The starting design is a 66-residue minibinder of three helices, modelled against a glyoxalase from Amycolatopsis.

Target sequence: MTILKTYARLWADDLDGTLPVLRELTGEEPHLRLAFERVELGAIGDFLVIAGPAAERAKYAHASATVLVDDLDEAEATLEASGATITTAKTAGPTGRFLYARHAGGAEAEYVEWTPDLVRRILG

Starting design: MRERIRRQLRREVGYDELDDDEREEFERMFAEAMAAVGDQPPTLNTLFYYALMIEDFLERRRRRHQ

Structure prediction before any mutation:
Amino acid sequence: MTILKTYARLWADDLDGTLPVLRELTGEEPHLRLAFERVELGAIGDFLVIAGPAAERAKYAHASATVLVDDLDEAEATLEASGATITTAKTAGPTGRFLYARHAGGAEAEYVEWTPDLVRRILG
Amino acid sequence: MRERIRRQLRREVGYDELDDDEREEFERMFAEAMAAVGDQPPTLNTLFYYALMIEDFLERRRRRHQ
């Protein structure tokens, strides 16, 4: 099992206020962007910015990272063996599979296995 | 929830600027999305999927107008 990419989640009041400095720091443009109701998402470099009013973005605030792995079953086994709690069971969707886990020290992260096409699209 | 999602995604593609064929293409794409993820309140993964779908639609449109 290999970690292919880790997104650090960032919370912001608005996306346009956050992206300029991230462009400068990463040297990249966002590879994904969406506005949906009162929340905006922006993926740039290794950052996943979740922007909007605090009450709206709080729906996603429980996890600090999105960790892309090449084998979610192996990741789950490792997490459980380490004493982590699976807080959202493995779920399949059109982008692949994911779970959420809370580590023994209290940190919570999403672990995700993307479809091969999405891996190629984002990681090249 | 379905109609709220449709309205939001229409906004993202500039639906009012689309011609009739492009609008029909959008509606087929939207129907496929609802079949794949349902019409429940979106999770973060669902929003990521919508973003990919919208980008693919807009890229296809840009290529046709070159």
């Amino acid at each position: 099992m290999t970690i292919l990419k880790t997104y650090a989640r960032l919370w912001a009041d608005d996306l346009d206020g956050t992206l300029p400095v991230l462009r400068e720091l990463t040297g990249e443009e966002p590879h994904l962007r969406l506005a949906f109701e009162r929340v905006e998402l922006g993926a740039i470099g290794d950052f996943l910015v979740i922007a909007g009013p605090a009450a709206e973005r709080a729906k996603y605030a429980h996890a600090s990272a999105t960790v892309l792995v090449d084998d979610l079953d192996e990741a789950e086994a490792t997490l459980e063996a380490s004493g982590a709690t699976i807080t959202t069971a493995k779920t399949a969707g059109p982008t692949g599979r994911f779970l959420y886990a809370r580590h023994a020290g209290g940190a919570e992260a999403e672990y995700v296995e993307w479809t091969p096409d999405l891996v190629r699209r984002i990681l090249g | 929830m379905r109609e709220r999602i449709r309205r939001q995604l229409r906004r993202e593609v500039g639906y009012d600027e689309l011609d009739d064929d492009e609008r029909e293409e959008f509606e087929r794409m939207f129907a496929e999305a609802m079949a794949a993820v349902g019409d429940q309140p979106p999770t973060l993964n669902t929003l990521f999927y919508y973003a990919l779908m919208i980008e693919d639609f807009l890229e296809r449109r840009r290529r046709r107008h070159q």

The binder's third helix supplies most of the interface, laying Leu44, Leu47, Phe48 and Leu52 against a largely hydrophobic surface that includes target Leu32, Leu34, Phe36, Ile50 and Trp114. Its first helix runs beside target residues 34 to 37. Binder Arg4 and Asp56 form salt bridges with target Glu37 and Arg121, respectively.

All structures and effects here are computed, and none has been confirmed by experiment. Each mutant is built from the running best and compared with it, and mutations are always in the binder.

## Mutant 1

What follows from changing leucine 52 to isoleucine and glutamate 55 to threonine? Leu52 rests on target Leu32, Leu118 and Arg121, while Glu55 only grazes that arginine.

Prediction: The pair is helpful and becomes the running best. Ile52 keeps both leucine contacts, and Thr55 joins it against target Leu32. Threonine's methyl group may suit this nonpolar patch, though neither mutation is tested alone.

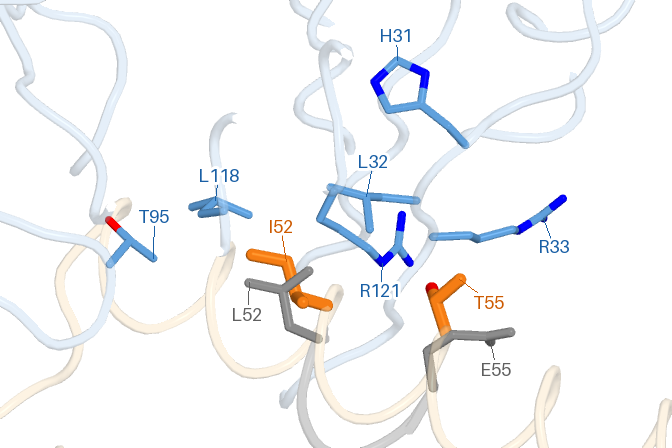
Leucine 52 to isoleucine and glutamate 55 to threonine, with old side chains in gray, new ones in orange and target residues, including Leu32, Leu118 and Arg121, in blue. Throughout, dashed lines are the polar contacts of just the one model drawn; the text counts only contacts that most of the models share.

## Mutant 2

How does the design respond to leucine 9 to glutamine with leucine 44 to alanine? Leu9 touches target Phe36, and Leu44 sits against target Ile50 and Tyr60.

Prediction: Together they are harmful. Gln9 hydrogen-bonds to the backbone of target Ala35, but Ala44 hardly reaches the target. The lost hydrophobic packing probably outweighs the new bond.

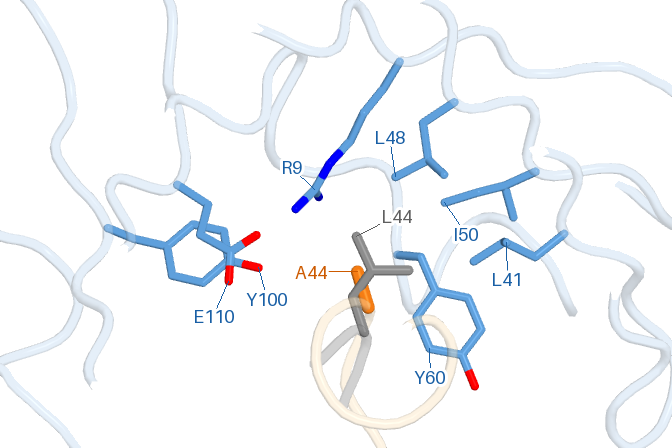
Leucine 44 to alanine, near target Arg9, Ile50 and Tyr60.

## Mutant 3

Binder Arg4 now only brushes target Glu37, while Phe48 lies among target Tyr7, Leu32, Leu48 and Trp114. What happens with arginine 4 to leucine and phenylalanine 48 to alanine?

Prediction: The result is harmful. Leu4 remains marginal, and Ala48 merely skims target Leu41. Emptying the ring's hydrophobic pocket is the likelier cause.

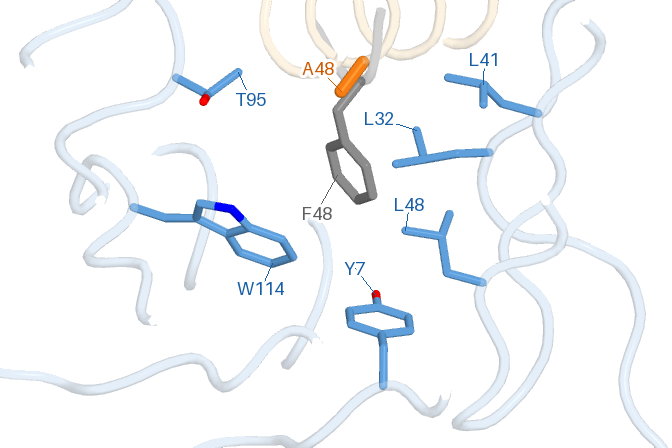
Phenylalanine 48 to alanine, amid target Tyr7, Leu32, Leu48 and Trp114.

## Mutant 4

Binder Tyr49 leans on the target loop at Pro94 and Thr95. What is the effect of tyrosine 49 to phenylalanine?

Prediction: This mutation is harmless but brings no gain, so Tyr49 stays. Phe49 makes the same contacts, suggesting that the hydroxyl contributes little.

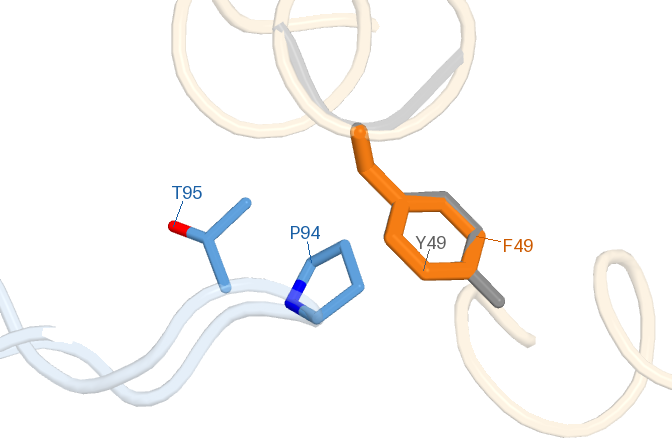
Tyrosine 49 to phenylalanine, beside target Pro94 and Thr95.

## Mutant 5

What about asparagine 45 to valine and threonine 55 to isoleucine? Asn45 hydrogen-bonds to target Thr95 and touches Gly93 and Phe98; Thr55 meets target Leu32.

Prediction: The combination is harmful. Ile55 still meets Leu32, but Val45 retains only Phe98. Valine's side chain cannot hydrogen-bond to the loop, which may explain the decline.

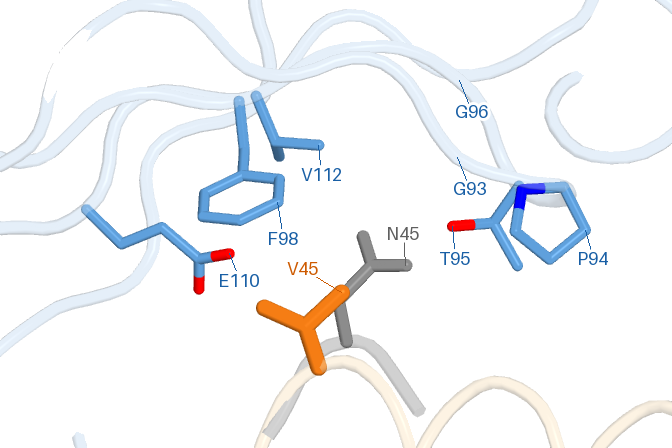
Asparagine 45 to valine, near target Gly93, Thr95 and Phe98.

## Mutant 6

Binder Leu47 contacts target Phe36 and Tyr60, and Ile52 contacts target Leu32 and Leu118. How do leucine 47 to phenylalanine and isoleucine 52 to methionine fare?

Prediction: They are harmful as a pair. Phe47 adds target Val39, while Met52 exchanges Leu32 for Arg121. Losing the Leu32 contact may matter, or the ring may fit poorly.

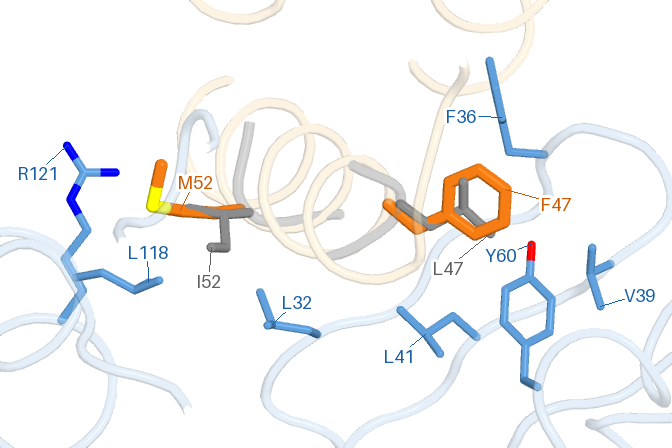
Leucine 47 to phenylalanine and isoleucine 52 to methionine, with target Leu32, Phe36, Val39 and Arg121.

## Mutant 7

Binder Ile52 and Thr55 both lie on target Leu32, with Ile52 also on Leu118. What comes of isoleucine 52 to tyrosine and threonine 55 to tryptophan?

Prediction: The effect is harmful, despite new hydrogen bonds from Tyr52 to target Arg121 and from Trp55 to the backbone of target His31. Trp55 touches Leu32, but Tyr52, like methionine, leaves it. Compact side chains may fit this patch better.

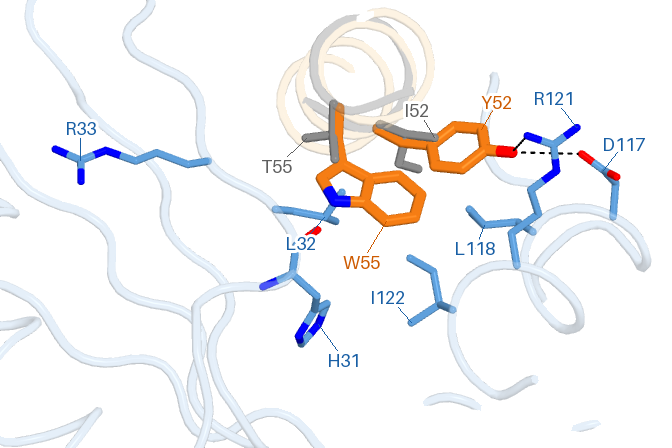
Isoleucine 52 to tyrosine and threonine 55 to tryptophan, around target His31, Leu32 and Arg121.

## Mutant 8

What do glutamate 12 to phenylalanine and isoleucine 54 to valine do? Glu12 lies along target Leu34 and Ala35, hydrogen-bonding to the latter's backbone; Ile54 grazes Leu34.

Prediction: This pair is helpful, and both mutations enter the running best. Phe12 gives up the hydrogen bond but covers target Arg33 through Ala35, while Val54 stays peripheral. Broader packing or removal of a charge could be responsible, but the credit cannot be divided.

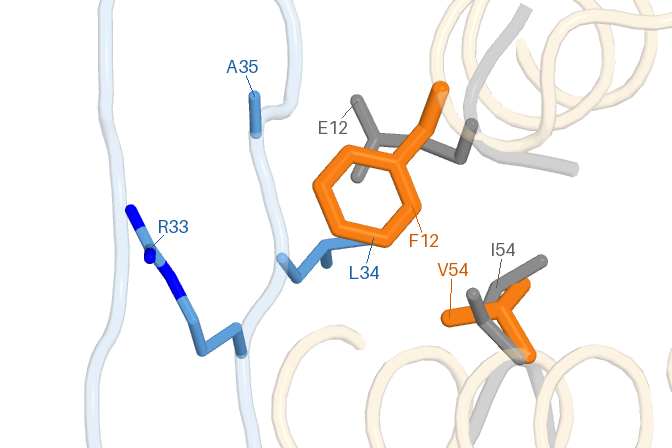
Glutamate 12 to phenylalanine and isoleucine 54 to valine, along target Arg33, Leu34 and Ala35.

## Mutant 9

Binder Asn45 hydrogen-bonds to target Thr95 and rests on Phe98. Does asparagine 45 to aspartate change anything?

Prediction: It is harmless, with no advantage, and Asn45 is retained. Asp45 preserves both interactions, which may be why its negative charge is tolerated close to target Glu110.

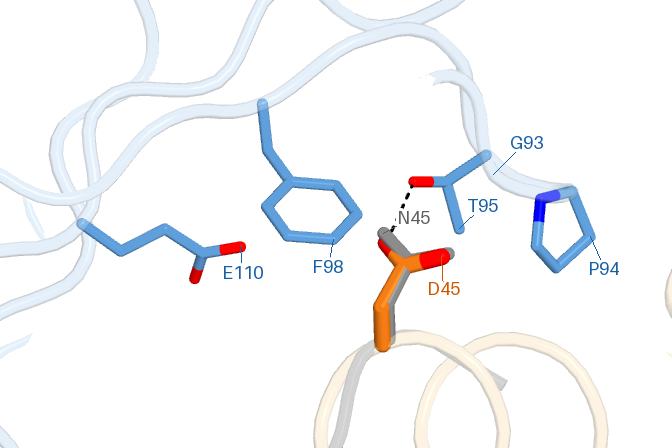
Asparagine 45 to aspartate, near target Thr95, Phe98 and Glu110.

## Mutant 10

What happens with glutamine 8 to isoleucine and tyrosine 49 to histidine? Gln8 touches target Phe36 and Glu37 and hydrogen-bonds to the Glu37 backbone; Tyr49 covers target Pro94 and Thr95.

Prediction: These mutations are jointly harmful. Ile8 keeps the packing without the hydrogen bond, and His49 reaches only Pro94. Either loss could contribute.

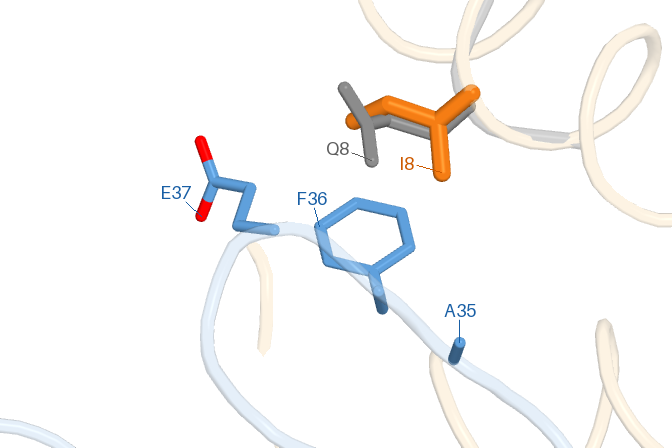
Glutamine 8 to isoleucine, beside target Phe36 and Glu37.

## Mutant 11

Binder Leu47 sits on target Leu34 and Phe36, and Ile52 on target Leu32, Leu118 and Arg121. How does leucine 47 to glutamine with isoleucine 52 to valine compare?

Prediction: It is severely harmful. Gln47 leaves Leu34 and hydrogen-bonds to the backbone of target Phe36 and Val39, while Val52 loses Arg121. Burying a polar amide among hydrophobic residues may cost more than those bonds repay.

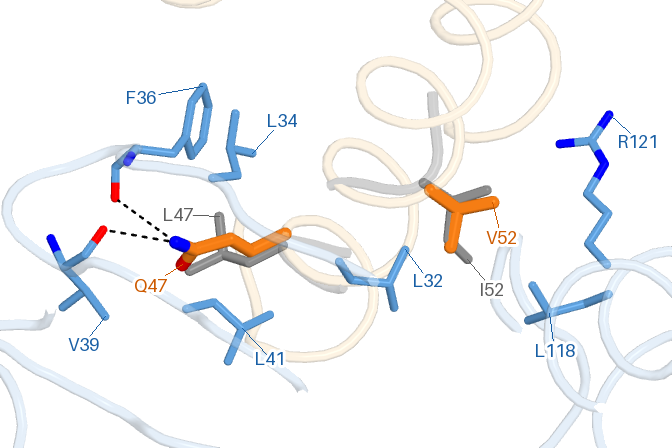
Leucine 47 to glutamine and isoleucine 52 to valine, with target Leu32, Leu34, Phe36 and Val39.

## Mutant 12

What does leucine 47 to arginine do by itself, at the same spot on target Leu34 and Phe36?

Prediction: Arginine is harmful. It hydrogen-bonds to target Tyr60 and the Phe36 backbone and touches Phe36 and Val39, but abandons Leu34. A charged group is probably a poor match for these nonpolar surroundings.

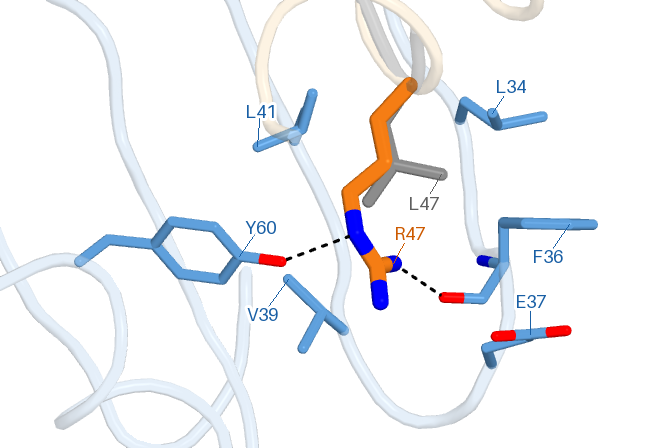
Leucine 47 to arginine, among target Leu34, Phe36, Val39 and Tyr60.

## Mutant 13

Binder Leu44 nestles against target Leu41, Ile50 and Tyr60, while Val54 skims target Arg33 and Leu34. What results from leucine 44 to phenylalanine and valine 54 to aspartate?

Prediction: The two are very harmful together. Phe44 trades Leu41 for target Arg9 and Leu48, and Asp54 scarcely meets Leu34. The contacts alone do not explain so large a drop; crowding at 44 and a charge near Leu34 are both possible causes.

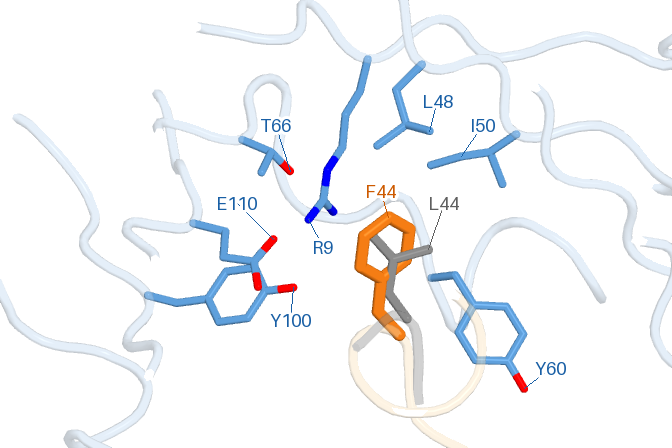
Leucine 44 to phenylalanine, near target Arg9, Leu48, Ile50 and Tyr60.

## Mutant 14

What is the outcome of leucine 47 to glycine, which removes the side chain resting on target Leu34 and Phe36?

Prediction: The removal is strongly harmful. Gly47 hardly contacts the target, and binder Leu44 loses target Ile50. Glycine likely leaves a cavity and may also loosen the helix.

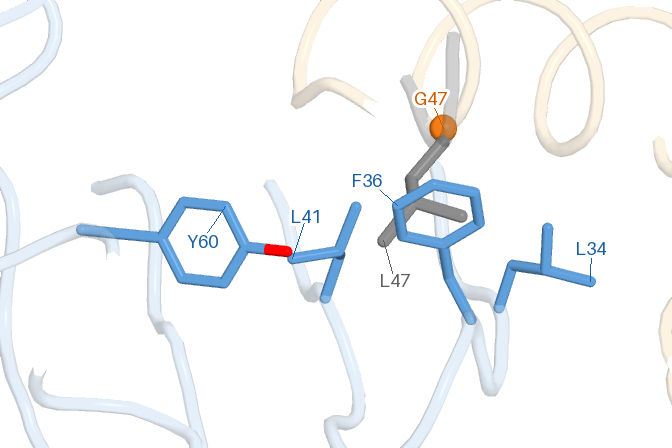
Leucine 47 to glycine, near target Leu34, Phe36 and Leu41.

## Mutant 15

Binder Phe12 stretches over target Arg33, Leu34 and Ala35. How does phenylalanine 12 to asparagine fare?

Prediction: The mutation is helpful and joins the running best. Asn12 still lies against Leu34 and Ala35 and restores the hydrogen bond to the Ala35 backbone. It may suit this strand because it offers the bond that glutamate made, without the charge.

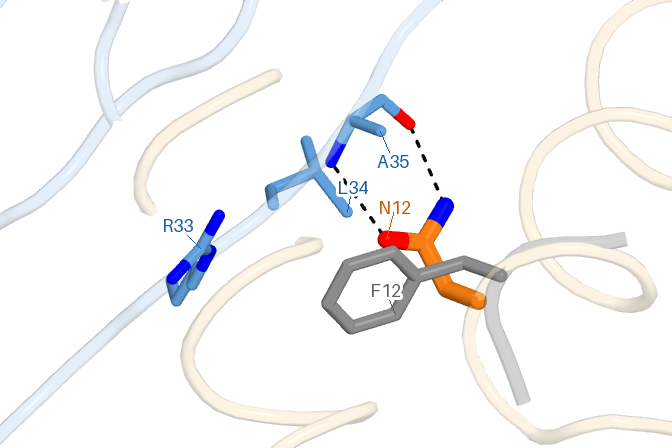
Phenylalanine 12 to asparagine, along target Arg33, Leu34 and Ala35.

## Mutant 16

Binder Arg11 hydrogen-bonds to the backbone of target Glu37. What follows from arginine 11 to alanine?

Prediction: The change is harmless, though no improvement, so Arg11 remains. Ala11 has no lasting target contact. The bond appears dispensable, perhaps because binder Gln8 also engages that backbone.

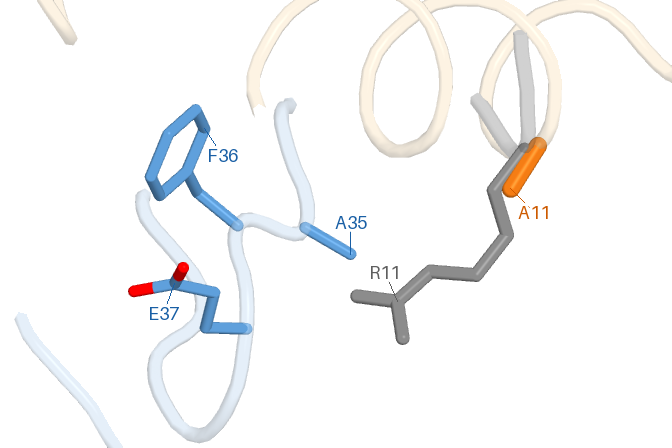
Arginine 11 to alanine, near target Phe36 and Glu37.

## Mutant 17

What about asparagine 12 to leucine with tyrosine 49 to leucine? Asn12 touches target Leu34 and bonds to the Ala35 backbone, while Tyr49 rests on target Pro94.

Prediction: This combination is highly harmful. Leu12 loses the hydrogen bond and most of its contact. Leu49 touches Pro94 and Thr95, but binder Val37 slips off Pro94. Leucine may offer neither an amide's bond at 12 nor a ring's flat face at 49, though the effects cannot be separated.

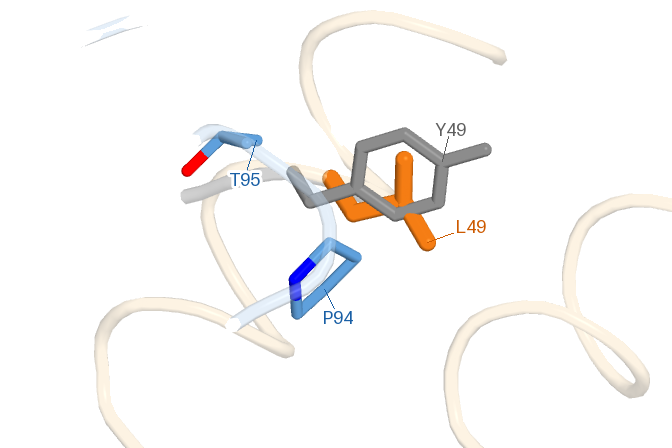
Tyrosine 49 to leucine, beside target Pro94 and Thr95.

## What the predictions favor

The best design overall is mutant 15, which differs from the start at Asn12, Ile52, Val54 and Thr55. It is predicted to be far better than the starting design, with a confidently modelled interface.

Final design: MRERIRRQLRRNVGYDELDDDEREEFERMFAEAMAAVGDQPPTLNTLFYYAIMVTDFLERRRRRHQ

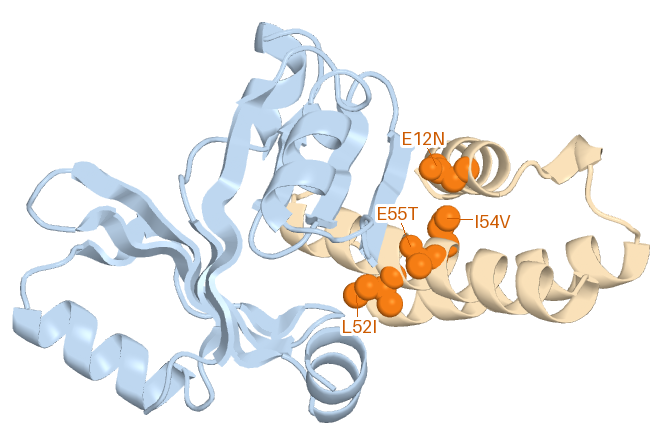
The whole final complex, with the target in pale blue, the binder in pale orange and side chains that differ from the start as orange spheres.

The predictions favor a hydrophobic core on the binder's third helix: leucine at 47 against target Leu34 and Phe36, leucine at 44 against target Ile50, and phenylalanine at 48 beside target Tyr7 and Trp114. Compact Ile52 and Thr55 suit target Leu32. The evidence is firmest at 47, since the others change only in pairs.

Around that core, they favor neutral amides at binder positions 8 and 12 to meet the target backbone at Glu37 and Ala35. Binder position 45 accepts asparagine or aspartate bonding to target Thr95, and 49 accepts tyrosine or phenylalanine over target Pro94. Binder Arg11 appears optional.

They argue against hollowing out the core, putting polar or charged groups at 47, and adding bulk at 44, 47, 52 or 55. New hydrogen bonds are not expected to make up for lost hydrophobic fit.